The target is a bacterial ligand-binding SRPBCC domain-containing protein: MITLNLITIIKAPVQTVFDLSRNIDLHATTMQHTGEQAVAGTTTGLIGLNETVTWRARHFGLMLSLTTKITAMENPHQFTDEQVRGPFKRLHHVHRFEQTGGGGTRMIDEFQFESPCGWLGRLTDRLILKRYLTRLLQHRNEVIKNVAEQLVKLNALNPQT

The starting binder is a 73-residue minibinder: GLSKEDKAELITQAGIIKYLLNKGQFKEARKLYRKSRRHLLRKTSGEDREEVKKFFAKLRKQFVKIKKKFAAQ

Here is the predicted structure of the unmutated complex.
Amino acid sequence: MITLNLITIIKAPVQTVFDLSRNIDLHATTMQHTGEQAVAGTTTGLIGLNETVTWRARHFGLMLSLTTKITAMENPHQFTDEQVRGPFKRLHHVHRFEQTGGGGTRMIDEFQFESPCGWLGRLTDRLILKRYLTRLLQHRNEVIKNVAEQLVKLNALNPQT
Amino acid sequence: GLSKEDKAELITQAGIIKYLLNKGQFKEARKLYRKSRRHLLRKTSGEDREEVKKFFAKLRKQFVKIKKKFAAQ
Repeated sequence: MITLNLITIIKAPVQTVFDLSRNIDLHATTMQHTGEQAVAGTTTGLIGLNETVTWRARHFGLMLSLTTKITAMENPHQFTDEQVRGPFKRLHHVHRFEQTGGGGTRMIDEFQFESPCGWLGRLTDRLILKRYLTRLLQHRNEVIKNVAEQLVKLNALNPQT
Repeated sequence: GLSKEDKAELITQAGIIKYLLNKGQFKEARKLYRKSRRHLLRKTSGEDREEVKKFFAKLRKQFVKIKKKFAAQ
């Protein structure tokens, strides 16, 4: 079992960051370089508790599918998604959102996975996969940060009721 | 190809547009789509401009799809 931990500081309200993190359309945008598409389940909008989504994307030259389910949700502070079907033996991702001073958010990702079935458990293969997934999550989080912070700026210039 | 900064801008604007669409704010989403497209086309040329055109054409299709699903709820 391999664990990835990321912390991202975002100058936006916790509710905004929470909703962006479960937005299926934004997730597809964050992973555009892989050609990722939501092909089944909740394919647009905000994914909720007990909902599933099937992603199809290219990784390492292969078209792979991953189905995850939201198994826990405490709006706006935490949600968990887990693999139901896909290339991992096990995948478990906890998203936490803590309010910071000044109206900001600390977004915390605890991503756990076990290597695909049939792998020898070679340390080099696990480290390569860990590094790849870390970069994907970092990119995802950077996009969420940029979108969230610009939304705050846009609302300040053009508030809506 | 497009610079790293221009790619990041495209992705961020697409994300904001989709967020606005999912909140039912279609007028603001359309306004941002037009503004962002005009800005990126103006500052690019040649192959980069064609890449921008293709990006916004794909985004327009997604715009219509998201709006249609929102209206069906």

The site is mostly helical. The binder's first helix lies across a hydrophobic patch formed by target Leu20, Val143, Val147, Leu151 and Leu154, bordered by polar Asp19, Asp25, Thr29 and Gln150. Its third helix reaches target Asp25 and the loop around Thr44.

All structures and outcomes here come from prediction rather than measurement, and real binding may differ. Each design mutates the best binder so far, called the parent.

## Design 1: Tyr19 and Ile66

The mutations are Tyr19 to Ile and Ile66 to Ser. Tyr19 rests on target Leu20 and Leu151, and Ile66 on target Asp25. Computed binding holds level, and the parent stays. The binder shifts, with Ile19 only grazing the patch and Ser66 making no lasting contact. These losses do not explain the tie.

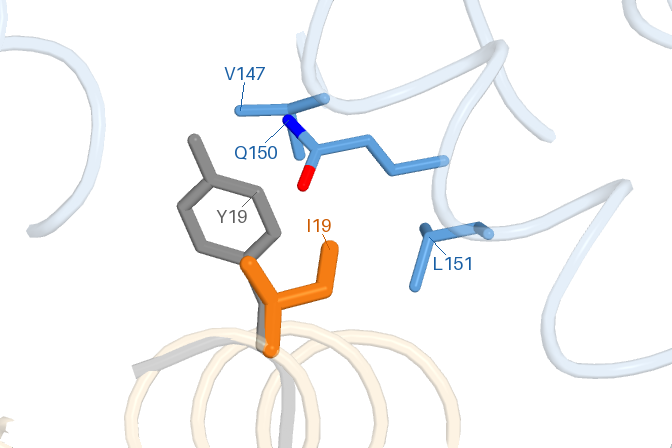
Tyr19 to Ile near target Val147, Gln150 and Leu151, with the old binder overlaid on the new pose (old side chain gray, new orange, target residues blue). These views use one predicted model apiece and draw its polar contacts as dashes; the text follows the consensus of the predictions, so the two can differ.

## Design 2: Gln13 and Gln25

Gln13 to Tyr replaces a hydrogen-bond partner of target Gln150, while Gln25 to Asn shortens a loop residue that brushes target Gln160. Computed binding goes down. Neither new side chain holds on to the target, and the lost bond between glutamines is a plausible cause.

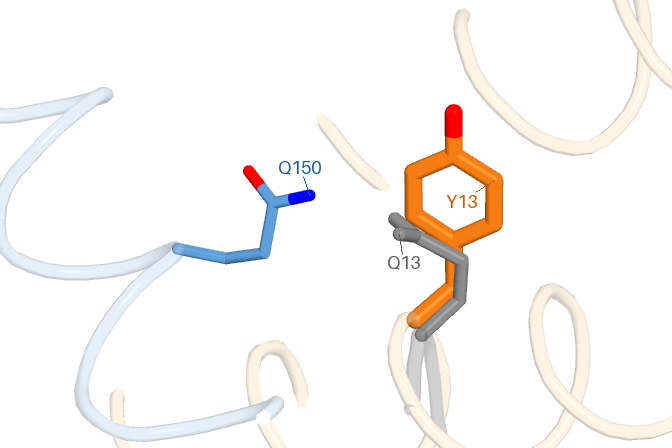
Gln13 to Tyr beside target Gln150.

## Design 3: Ile11 and Lys18

Ile11 to Thr alters a contact with target Val143. Lys18 to Thr removes a side chain that lies against target Asp25 and hydrogen-bonds to target Thr29. Computed binding is about unchanged, so the parent stands. Packing on the hydrophobic patch thins, perhaps offset by new hydrogen bonds from binder Gln62 and Lys65 to the target backbone.

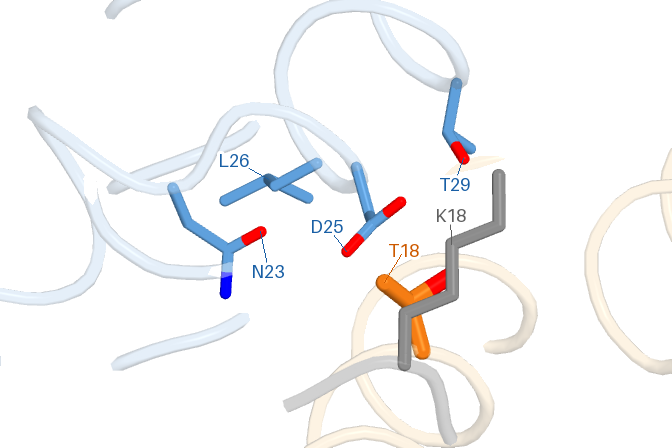
Lys18 to Thr near target Asp25 and Thr29.

## Design 4: Glu28, Phe55 and Ile66

This design combines Glu28 to Phe, Phe55 to Glu and Ile66 to Val. The first two residues skim target Gln160 and Gln32, respectively, and Ile66 meets target Asp25. The result is a fall in computed binding. Glu55 hydrogen-bonds to target Gln32, but Val66 leaves Asp25 and Phe28 finds little to grip. The added polar contact apparently cannot pay for the other changes.

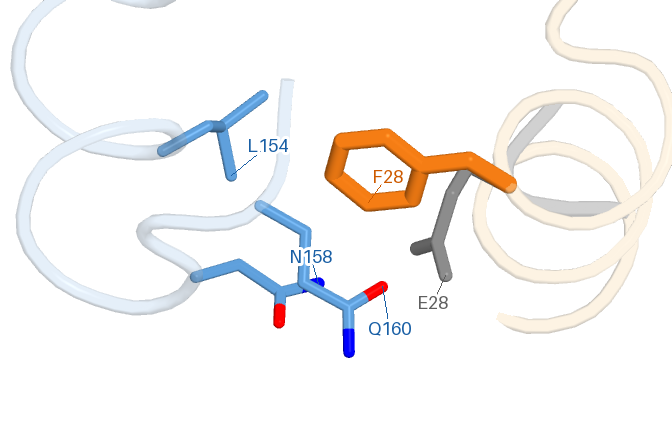
Glu28 to Phe near target Leu154, Asn158 and Gln160.

## Design 5: Thr12, Ile66 and Phe70

Thr12 to Ala trims a residue nestled among target Asn146, Val147 and Gln150. It comes with Ile66 to Thr, at the target Asp25 contact, and Phe70 to Arg, outside the interface. Computed binding goes down steeply. Ala12 scarcely reaches those three neighbors and Thr66 loses its partner, so poorer packing is a likely contributor.

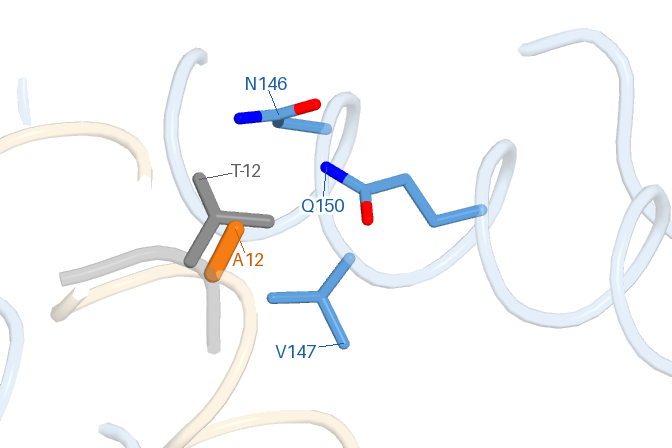
Thr12 to Ala beside target Asn146, Val147 and Gln150.

## Design 6: Lys18, Tyr19 and Ile66

Lys18 to Arg and Ile66 to Tyr enlarge two neighbors of target Asp25, while Tyr19 to Phe removes a hydroxyl beside target Leu20 and Leu151. A large drop in computed binding follows. Arg18 forms a salt bridge with target Asp25, Tyr66 hydrogen-bonds to it, and Phe19 keeps both leucine contacts. However, binder Asn22 loses its bonds to target Asn23 and Asp25. Crowding around the aspartate may outweigh the gains.

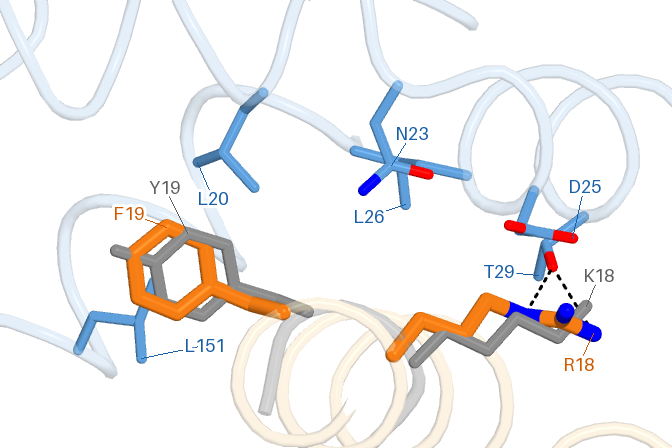
Lys18 to Arg and Tyr19 to Phe near target Leu20, Asp25, Thr29 and Leu151.

## Design 7: Ile11, Tyr19 and Lys58

Here Ile11 to Val, Tyr19 to Phe and Lys58 to Glu come together. The first two residues sit on the hydrophobic patch, and Lys58 lightly touches target Gln32. Computed binding goes down. Val11 and Phe19 retain the old packing partners and Glu58 loses only a marginal one, so the contacts offer no clear reason.

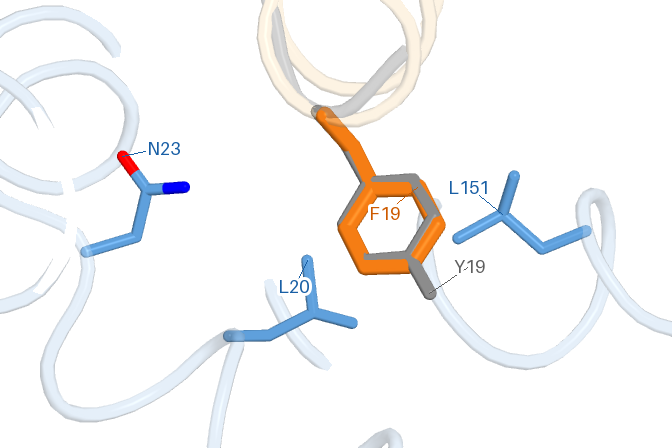
Tyr19 to Phe near target Leu20, Asn23 and Leu151.

## Design 8: Gln13 and Glu28

Gln13 to Glu puts a charge on the partner of target Gln150, and Glu28 to Asp shortens a residue at the edge of target Gln160. Computed binding declines, and both contacts disappear. As with tyrosine, position 13 loses its hydrogen bond, suggesting that glutamine's reach and donor amide suit this spot.

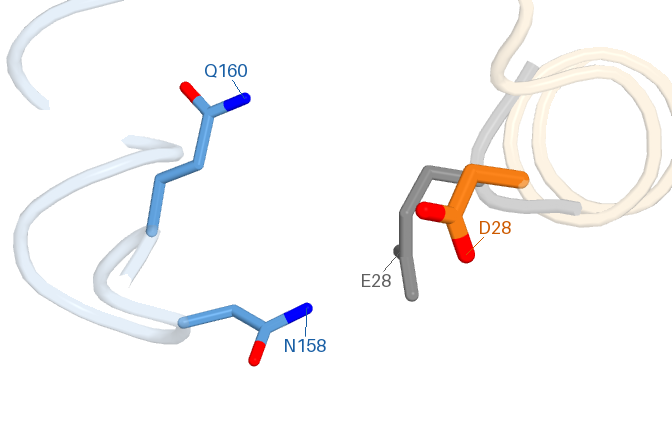
Glu28 to Asp near target Asn158 and Gln160.

## Design 9: Gln25, Phe55 and Ile66

Gln25 to Asp and Phe55 to Tyr change faint contacts with target Gln160 and Gln32, respectively, alongside Ile66 to Val next to target Asp25. Down goes computed binding. Tyr55 lies against target Gln32 and hydrogen-bonds to it, but the other two positions disengage. As in design 4, bonding to that glutamine seems insufficient compensation.

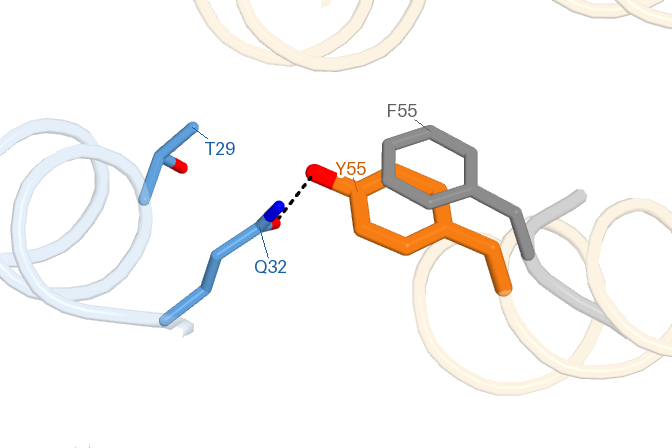
Phe55 to Tyr near target Thr29 and Gln32.

## Design 10: Ile16 and Gln62

Ile16 to Ala shrinks a residue touching target Val147, Gln150, Leu151 and Leu154. Gln62 to Asp changes one with no stable partner. Computed binding goes up, and this design becomes the parent. Ala16 keeps only target Leu151, which binder Leu20 now also reaches, while Asp62 stays unengaged. The smaller side chain may let the helix settle better, though neither mutation is tested alone.

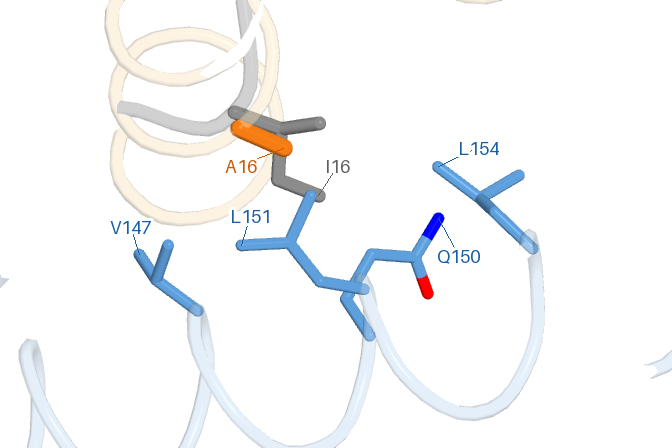
Ile16 to Ala beside target Val147, Gln150, Leu151 and Leu154.

## Design 11: Ile11 and Gly15

Ile11 to Val removes a carbon beside target Val143, and Gly15 to Ala adds one where the helix skims target Leu26 and Val147. Computed binding goes down sharply. Val11 keeps its partner and Ala15 presses on target Leu26, but binder Thr12 loses target Gln150. The added methyl may prop the helix away, although valine could share the blame.

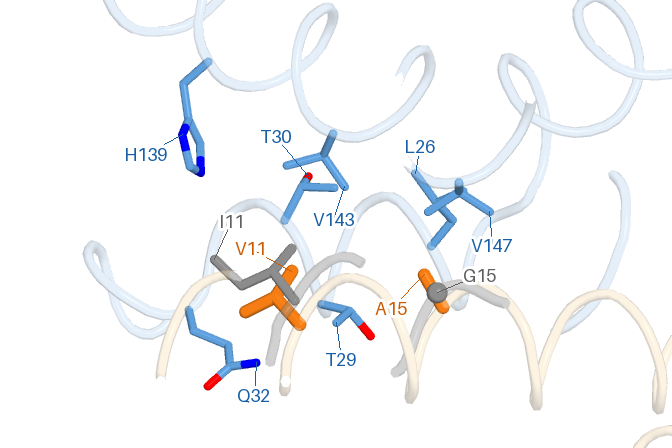
Ile11 to Val and Gly15 to Ala near target Leu26, Thr29, Val143 and Val147.

## Design 12: Thr12, Gln25 and Phe55

Thr12 to Gln lengthens the residue against target Asn146, Val147 and Gln150. It accompanies Gln25 to Tyr, now free of the target, and Phe55 to Ser, at the fringe of target Gln32. The loss in computed binding is large. No reliable pose emerges, so new contacts cannot be read. Together with design 5, this hints that position 12 needs threonine's size.

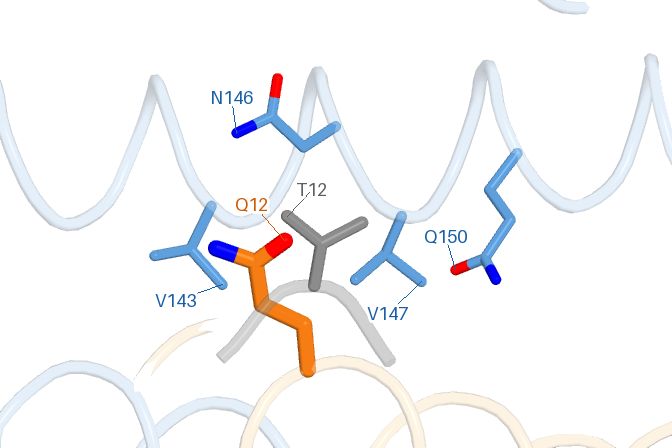
Thr12 to Gln near target Asn146, Val147 and Gln150.

## Design 13: Glu28 and Ile66

Glu28 to Asp alters a glancing contact with target Thr161, and Ile66 to Thr alters the packing on target Asp25. Computed binding drops far below the parent's. Asp28 merely brushes target Asn158, and Thr66 detaches. That loss may matter, but serine also detaches in design 1 without an overall penalty, so the explanation is incomplete.

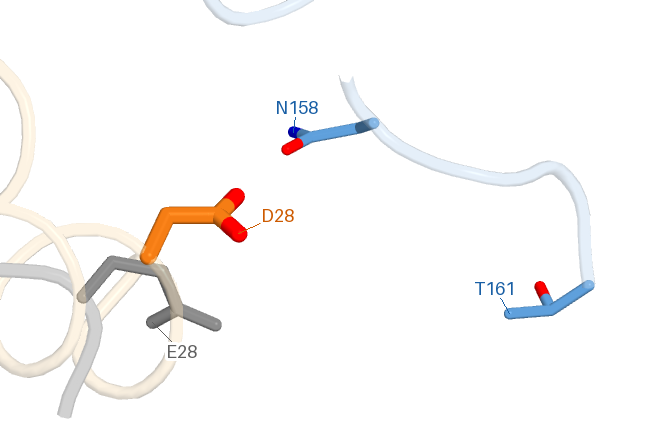
Glu28 to Asp near target Asn158 and Thr161.

## Design 14: Lys18, Asn22 and Gln25

Lys18 to Ile and Asn22 to Ser replace residues that hydrogen-bond to target Thr29, Asn23 and Asp25. Gln25 to Phe changes an unengaged loop position. Computed binding rises, and all three pass into the new parent. Ile18 rests on target Asp25 and Leu26, Ser22 on Leu46, and Phe25 on Pro159. Binder Lys65 forms a salt bridge with target Asp25, although binder Asp62 brings a like charge nearby. Burying nonpolar surface plausibly pays better here than exposed hydrogen bonds, which compete with water.

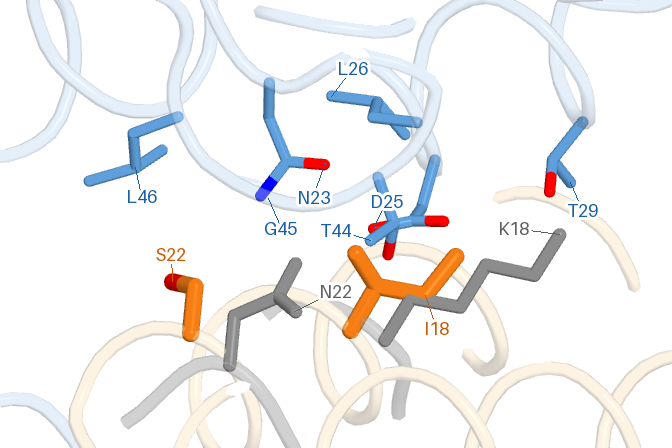
Lys18 to Ile and Asn22 to Ser near target Asn23, Asp25, Leu26 and Leu46.

## Design 15: Ile18 and Phe25

Ile18 to Lys restores a charge beside target Asp25 and Leu26, while Phe25 to Tyr adds a hydroxyl at target Pro159. Computed binding scarcely moves, and the parent is kept. The binder adopts a different pose, with Lys18 grazing target Leu154 and Tyr25 grazing Gln32, so the tie says little about the original contacts.

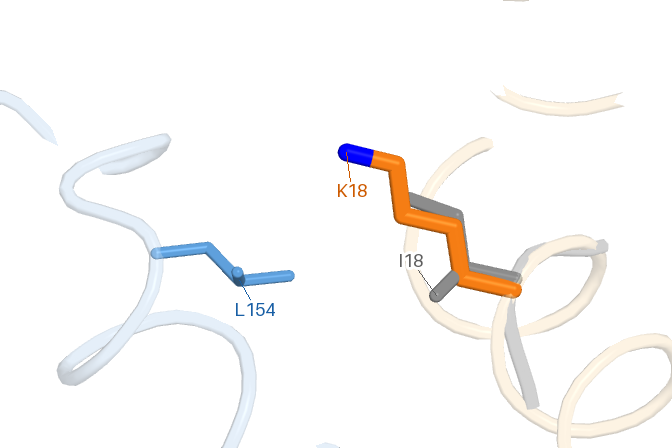
Ile18 to Lys near target Leu154, with the old binder overlaid on the new pose.

## Design 16: Ile18 and Leu20

The mutations are Ile18 to Tyr, against target Asp25 and Leu26, and Leu20 to Tyr, which now just reaches target Ala156. Computed binding goes up, and both are kept. Tyr18 lies on target Asp25, Tyr20 covers target Leu151, and binder Ile11 gains target Thr29. Binder Lys65 and Ile66 let go of target Asp25. The broad rings probably improve the first helix's fit enough to offset those losses.

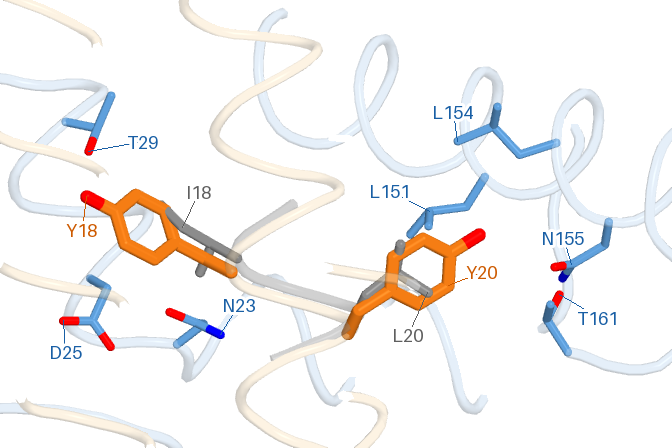
Ile18 to Tyr and Leu20 to Tyr near target Asp25, Thr29, Leu151 and Leu154.

## The resulting binder

Design 16 is the best overall, with a confidently predicted interface and computed binding far above the start. It carries Ala16, Tyr18, Tyr20, Ser22, Phe25 and Asp62.

Its sequence is: GLSKEDKAELITQAGAIYYYLSKGFFKEARKLYRKSRRHLLRKTSGEDREEVKKFFAKLRKDFVKIKKKFAAQ

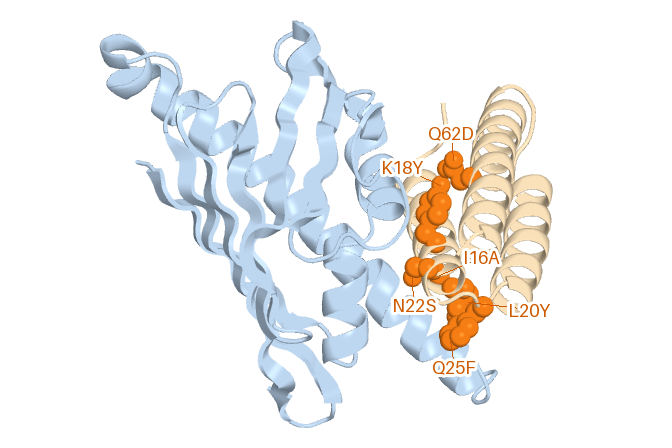
The final complex, target pale blue and binder pale orange, with side chains that differ from the start as orange spheres.

## What the target asks of a binder

The predictions favor a closely fitted first helix. Binder Ile11 supplies a branched hydrophobic group for target Thr29 and Val143, and compact Thr12 fits against target Asn146 and Gln150. Small residues at binder positions 15 and 16 appear to leave room for Tyr19 and Tyr20 around target Leu151. At the polar edge, uncharged Tyr18 lies on target Asp25, little Ser22 meets target Leu46, and Lys23 pairs with target Asp19. Binder Glu28, Leu32, Phe55 and Lys69 add outlying contacts with target Thr161, Leu154, Thr29 and Thr44, respectively.

The predictions discourage resizing binder Thr12, enlarging Gly15, and replacing Gln13, Glu28 or Phe55. Valine at 11, phenylalanine at 19, and valine, threonine or tyrosine at 66 likewise appear only in poorer designs. Because mutations always come in groups, each preference is an inference, but overall the modelled interface rewards fit more than extra hydrogen bonds or salt bridges.